# Mutational analysis of a minibinder against a Leptonema response regulator receiver protein

The target was a response regulator receiver protein from Leptonema.

Target sequence: MQAKFLICDDQKIRVQEIRQFLGANPKYTIVETFTNGREVADWVKRNPGKADVLILDIIMPVMDGYAAFFEIKQADPKLKVYFVSVENSPPLVKELAAQGAVGFSPKPLDRDKFVEKIKQIVGF

Starting binder sequence: MSEEIRELIHELEKLGEAIVPLAERYAASQGSDSPESRRDAFRLVNYSARYIELQRELREALAQ

The two are predicted to dock like this:
């Protein structure tokens, strides 16, 4: 049993941090990483079913994560989207959950809380 | 420069870059009641509130 992850954040250090946190579990594979919402949305449109979980920032250049989420849901409704962002206002978090986001962690990211939530979502 | 201050500055820059095109698109819609316009307004309100909050945090961090 393995889980395939996408990571989308415009800061390379944040992508590397998330990669390191997920990399502690050998059952997790990082399939692809992106720096803006346009890149990840286009990739998902071309590659439906090729990943299980997307770790997605909200505030990014070109296309933000909120806009990307709507496009991604249309292209691959089964892809689980987990937000990690400095933008964490309760109305926004509530709206994303209502639209089907599987989780949310504020920045700065807490390794233990993040990993535990990911385990709950994927089951391992 | 502290890591906290560097991150706050970067987050403020990102929010500002996201807010401007939303504000421009929302203004151009002149209050039309479309799903896109409602989503733009929702994002604009929430991103702007966060910008103001982070500005306050940066001022506090710089005063230390």
């Amino acid at each position: 049993m393995q889980a395939k992850f996408l990571i989308c954040d415009d800061q390379k250090i944040r992508v590397q941090e998330i990669r390191q946190f997920l990399g502690a579990n050998p059952k997790y594979t990082i399939v692809e990483t992106f720096t803006n919402g346009r890149e990840v949305a286009d990739w998902v449109k071309r590659n439906p079913g090729k990943a299980d979980v997307l770790i997605l920032d909200i505030i990014m250049p070109v296309m933000d994560g909120y806009a990307a989420f709507f496009e991604i849901k249309q292209a691959d409704p089964k892809l689980k989207v987990y937000f990690v962002s400095v933008e964490n206002s309760p109305p926004l978090v509530k709206e994303l959950a209502a639209q089907g986001a599987v989780g949310f962690s504020p920045k700065p990211l807490d390794r233990d809380k993040f990993v535990e939530k990911i385990k709950q979502i994927v089951g391992f | 420069m502290s890591e906290e201050i560097r991150e706050l500055i970067h987050e403020l820059e990102k929010l500002g870059e996201a807010i401007v095109p939303l504000a421009e698109r929302y203004a151009a819609s002149q209050g039309s009641d479309s799903p896109e316009s409602r989503r733009d307004a929702f994002r604009l309100v929430n991103y702007s509130a966060r910008y103001i909050e982070l500005q306050r945090e940066l001022r506090e961090a710089l005063a230390q």

All structures and binding effects were computed rather than measured, and experiments might give different results.

## 1. E7H, F42V and N46T

The binder mutations E7H, F42V and N46T were predicted to weaken binding relative to the starting design. Originally, E7 on helix 1 grazed target Q11. On helix 2, F42 lay against target Y66, P91, L92 and E95, and N46 hydrogen-bonded to target S89. The variant could not be placed reliably, so the loss of aromatic bulk was only a possible cause.

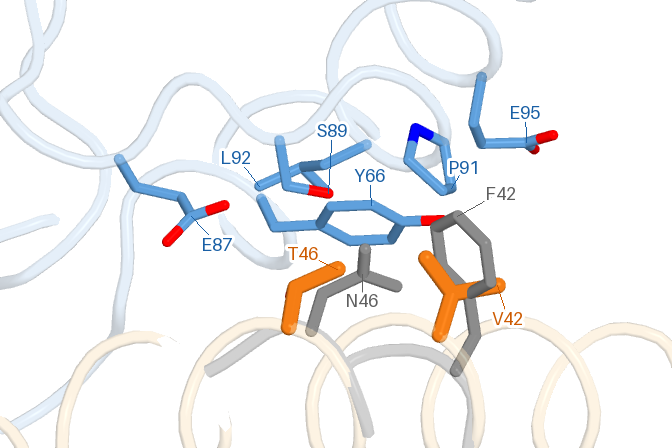
F42V and N46T with target Y66, S89, P91, L92 and E95, showing old side chains in gray, new ones in orange and target residues in blue. Each close-up shows one of several predicted models, with close polar atoms joined by dashes; the description keeps to bonds found in a majority of the models.

## 2. E7N, R39Y and R43K

Combining E7N, R39Y and R43K was expected to hurt. In the starting design, helix 2 residue R39 rested on target Y66 and F70, while R43 touched target Y66 and formed a salt bridge with target D64. Arginine's flat, charged tip suits both aromatic rings and carboxylates, but the variant's binding mode was too uncertain to show what its replacements did.

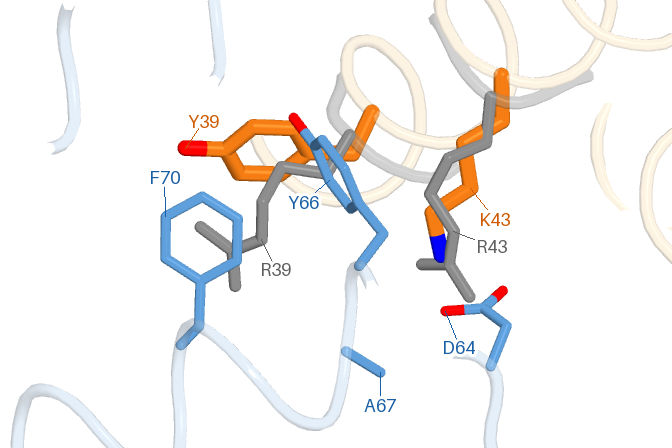
R43K and R39Y with target D64, Y66, A67 and F70.

## 3. P35I and R50K

P35I and R50K, both on helix 2, were predicted to strengthen binding, and this variant became the current lead. Position 35 made no lasting target contact before or after. K50 kept the arginine's packing against target V86 and E87 and its hydrogen bond to the V86 backbone, and added a hydrogen bond to target N88. That bond plausibly contributed, although neither mutation was tested alone.

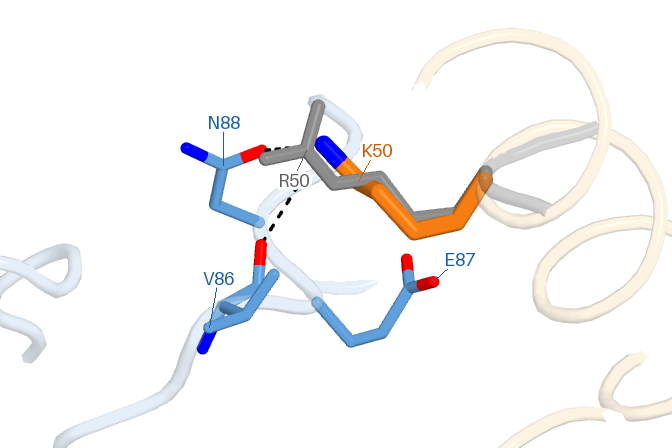
R50K with target V86, E87 and N88.

## 4. K14Y, Y47R and K50N

With K14Y, Y47R and K50N, the modelled interface deteriorated sharply. In the current lead, K14 on helix 1 formed salt bridges with target D10 and D57 and a hydrogen bond to the backbone of target I59. Y47 on helix 2 nestled against target I58, I59, D64 and E87 and hydrogen-bonded to D64. Changing both along with K50 probably removed too much anchoring, though no dependable complex was obtained.

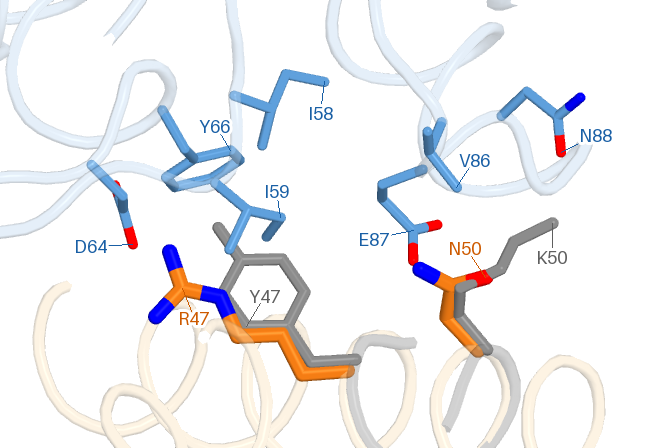
Y47R and K50N, laid onto the earlier design's pose, with target I58, I59, D64, V86, E87 and N88.

## 5. A18L

A18L was predicted to improve binding and was carried forward. The alanine on helix 1 had no persistent contact, whereas leucine reached target I59 and D64. The longer nonpolar side chain presumably filled unused space against this loop. Binder K14 also ceased to lie near the like charge of target K107, which may have helped.

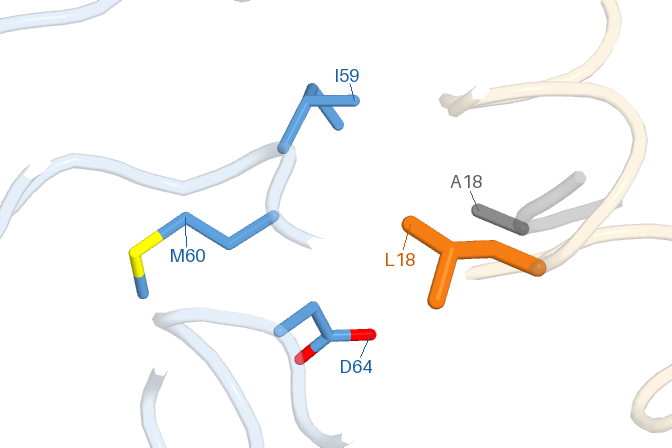
A18L with target I59, M60 and D64.

## 6. E11D, F42L and Y47R

The variant carrying E11D, F42L and Y47R was predicted to bind much more weakly. In the current lead, E11 on helix 1 touched target V86, F42 covered target Y66, L92 and E95, and Y47 engaged target I58, I59 and D64. The variant's placement was unresolved. Y47R had also appeared in variant 4, suggesting, without isolating the effect, that arginine suited this partly nonpolar site poorly.

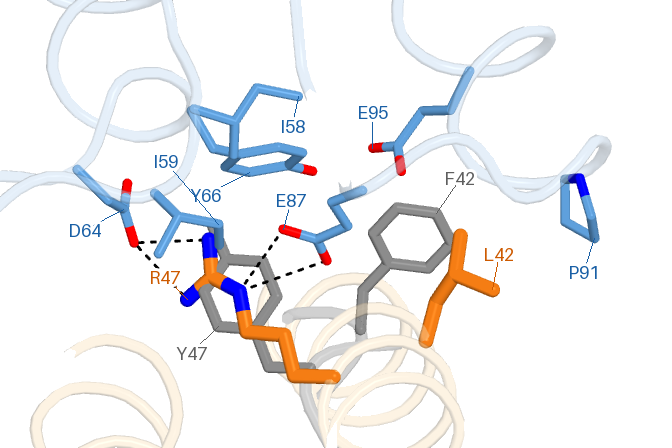
Y47R and F42L with target I58, I59, D64, Y66, P91 and E95.

## 7. E7D

E7D left predicted binding essentially unchanged and was not retained. In the current lead, E7 hydrogen-bonded to target Q11, which the shorter aspartate scarcely reached. The bond therefore seemed to contribute little.

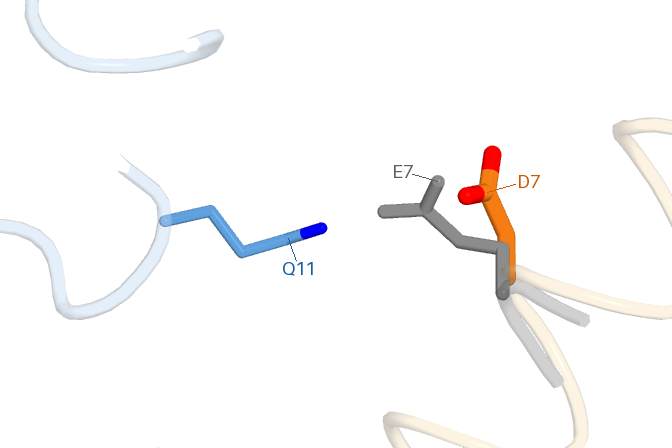
E7D with target Q11.

## 8. R39Y and L54W

R39Y with L54W was predicted to impair binding severely. R39 had lain against target Y66 and F70, while L54 on helix 2 had no stable contact in the current lead. Either the lost arginine or the bulky tryptophan could have been responsible, and there was no reliable pose to distinguish them.

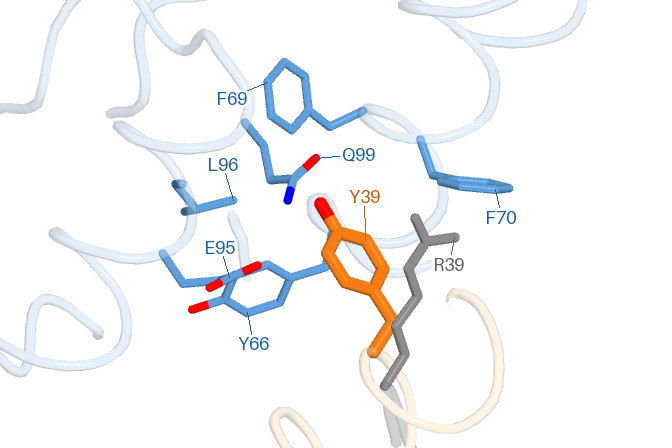
R39Y with target Y66, F69, F70, E95, L96 and Q99.

## 9. E11Q and R43Q

Together, E11Q and R43Q were predicted to weaken binding. Binder position 11 still touched target V86. Q43 stayed against target Y66 but, being neutral, lost the salt bridge to target D64, and binder Y47 lost contact with target I59. The missing charge pair seemed the likelier cause, although the mutations were not separated.

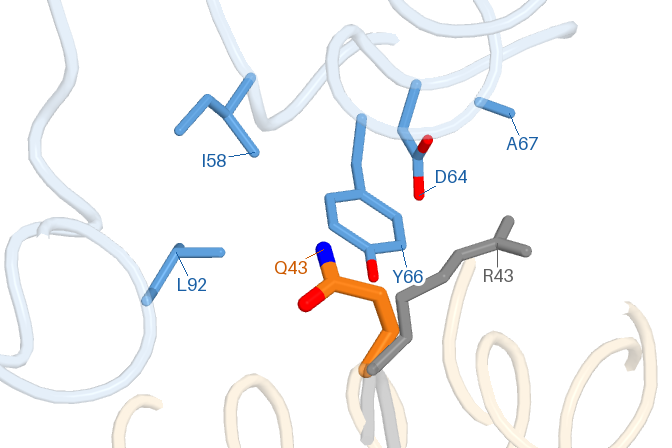
R43Q with target I58, D64, Y66, A67 and L92.

## 10. R43Y

The modelled interface deteriorated markedly with R43Y alone. Tyrosine contacted target Y66 and L92 but gave up the salt bridge to target D64. Binder R39 also parted from target F70, and binder F42 from target Y66. As in variant 9, packing at position 43 apparently could not substitute for the charge pair.

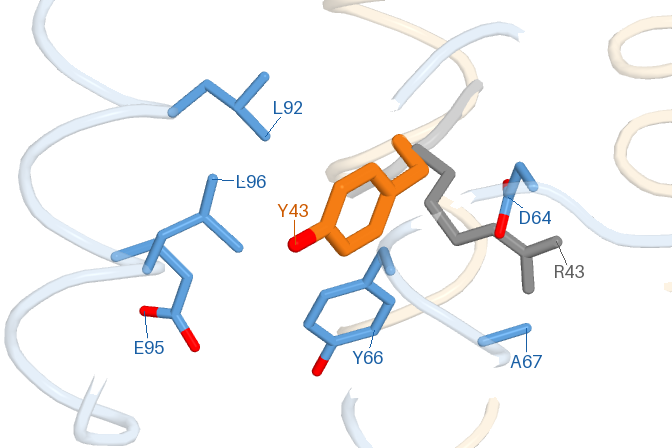
R43Y with target D64, Y66 and L92.

## 11. E7F and R39K

E7F and R39K were expected to hurt binding. Position 7 exchanged its hydrogen bond to target Q11 for contact with target V86, while K39 remained against target Y66 and F70. These contacts did not clearly explain the decline. Since the bond had seemed dispensable in variant 7, lysine may have matched the rings less well than arginine, or F7 may have carried its own cost.

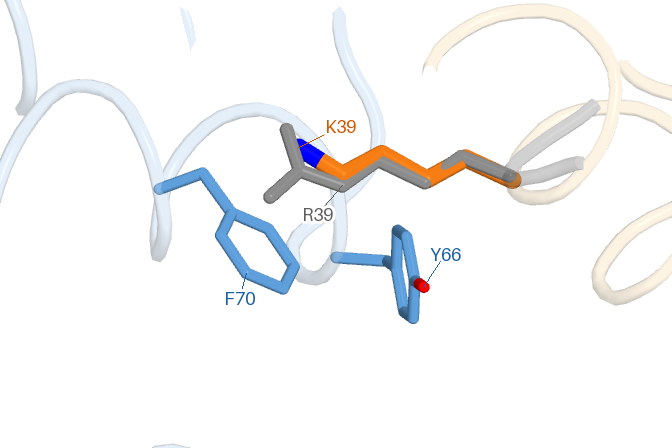
R39K with target Y66 and F70.

## 12. F42N

The F42N variant was predicted to bind more weakly. Asparagine hydrogen-bonded to target E95 but lost the ring's packing against target Y66, L92 and E95. Neither that bond nor a new contact between binder N46 and target L92 compensated, suggesting that this patch favored broad nonpolar coverage.

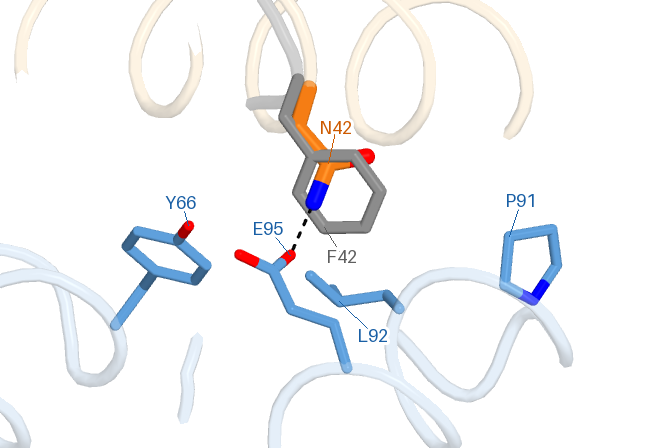
F42N with target Y66, P91, L92 and E95.

## 13. E17I

E17I made no appreciable difference to predicted binding, and the current lead was kept. The glutamate on helix 1 only brushed target P61, and isoleucine found no regular partner, consistent with a peripheral position.

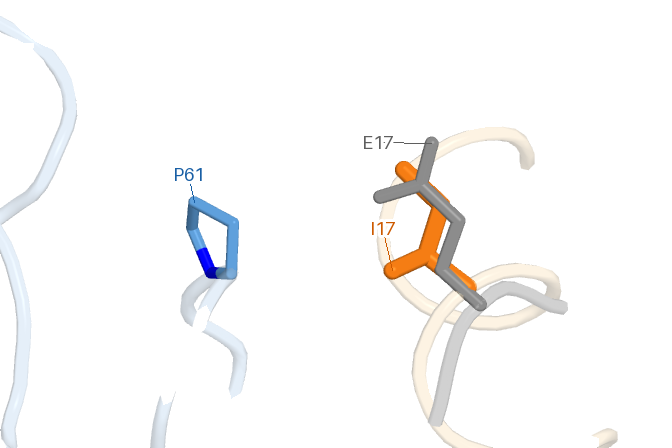
E17I with target P61.

## 14. E11M and F42Y

Pairing E11M with F42Y was predicted to weaken binding greatly. M11 reached target I59 as well as V86, but Y42 kept only target E95, losing Y66 and L92. Binder H10 lost its hydrogen bond to target D10 and its contact with target Q11, and binder K14 lost its bond to the backbone of target I59. The added hydroxyl, the methionine or both may have shifted the binder's seating.

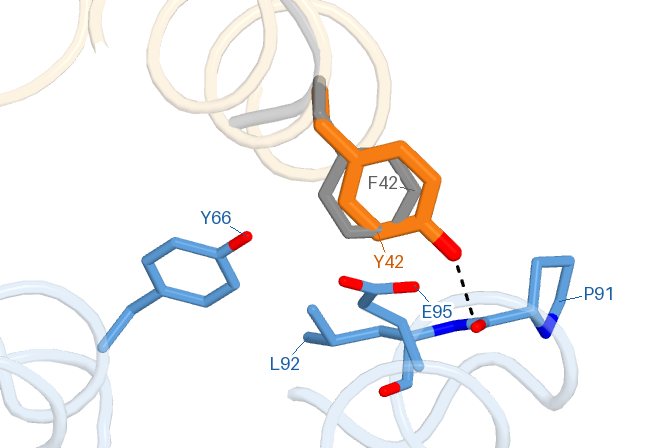
F42Y with target Y66, P91, L92 and E95.

## 15. H10Y and L54F

With H10Y and L54F, the modelled interface improved, and both mutations entered the current lead. Y10 on helix 1 preserved the histidine's hydrogen bond to target D10 and its packing against target Q11. F54 settled against target V86, which leucine had no longer touched consistently. This nonpolar contact may have outweighed the loss of binder E11's contact with target V86 and binder K50's bond to target N88, but neither mutation could be credited alone.

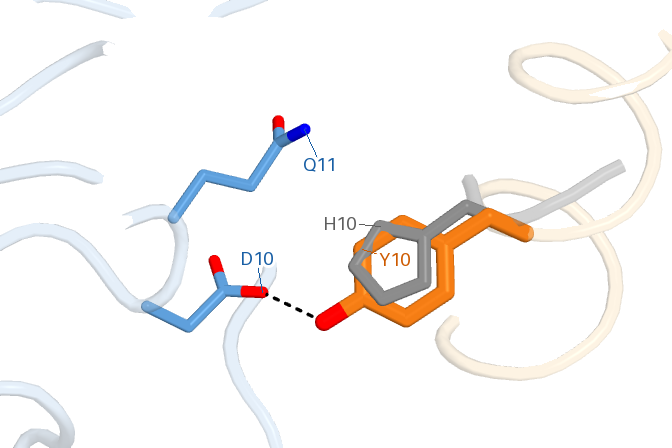
H10Y with target D10 and Q11.

## 16. L18F and K50P

L18F and K50P were expected to hurt substantially. L18 had fitted against target I59 and D64, while K50 had bonded to the backbone of target V86 and touched target E87. No trustworthy arrangement emerged for the variant. Proline cannot donate that bond and may have distorted helix 2, and phenylalanine may have crowded the target loop.

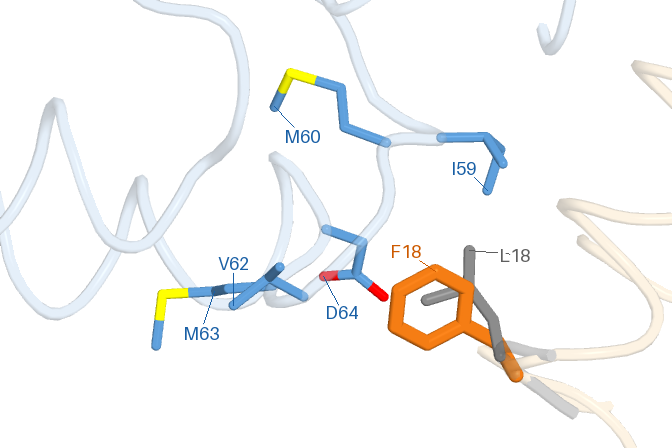
L18F with target I59, M60, V62, M63 and D64.

## 17. R39M, Y47L and F54L

The combination of R39M, Y47L and F54L was predicted to impair binding strongly. M39 kept target F70 but lost Y66. L47 touched target Y66 instead of I58, I59 and D64, and had no hydroxyl to bond with D64. L54 withdrew from target V86, although binder K50 gained packing there. Hydrophobicity alone thus appeared insufficient to replace the reach and polar groups of the previous side chains.

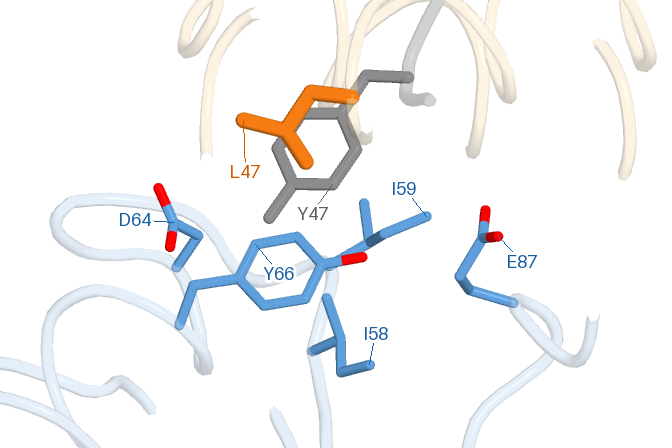
Y47L with target I58, I59, D64, Y66 and E87.

## 18. E17A, V20T and N46V

The variant with E17A, V20T and N46V was predicted to bind more tightly and became the current lead. Neither A17 nor T20 on helix 1 engaged the target consistently. V46 traded the asparagine's hydrogen bond to target S89 for packing against target E87 and L92. That exchange offered the most direct explanation, though the other mutations may have contributed indirectly.

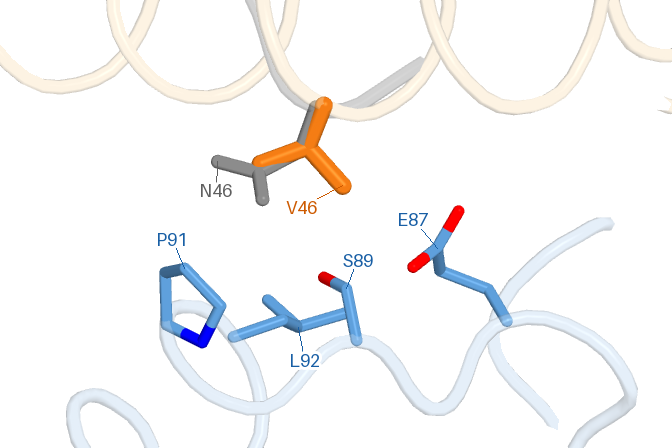
N46V with target E87, S89, P91 and L92.

## Final design and target preferences

Variant 18 was the best design overall and was predicted to bind far more tightly than the starting binder. It carried H10Y, E17A, A18L, V20T, P35I, N46V, R50K and L54F.

Final binder sequence: MSEEIRELIYELEKLGALITPLAERYAASQGSDSIESRRDAFRLVVYSAKYIEFQRELREALAQ

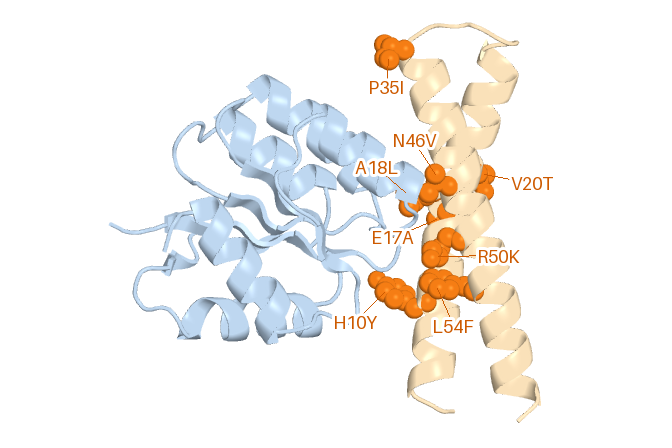
The final complex, with the target in pale blue, the binder in pale orange and side chains that differ from the start as orange spheres.

The predictions favored nonpolar coverage of the target's loops, combined with positive charges opposite its aspartates. On binder helix 1, this meant lysine at 14 to pair with target D10, leucines at 15 and 18 against target I59, and a hydrogen-bonding ring at 10 beside target D10 and Q11. On helix 2, it meant arginine at 39 over target Y66 and F70, phenylalanine at 42 against target Y66 and L92, and both arginine at 43 and tyrosine at 47 engaging target D64. Valine at 46, lysine at 50 and phenylalanine at 54, each introduced alongside other mutations, covered the target stretch from V86 to L92.

Single mutations argued against tyrosine at binder position 43 and a small polar residue at 42, whereas E7D and E17I mattered little. Combined mutations suggested, less directly, avoiding proline at 50 and replacements of K14, R39 or Y47. Overall, the predictions favored adding packing while preserving the salt bridges to target D10 and D64 and the aromatic contacts of binder F42 and Y47.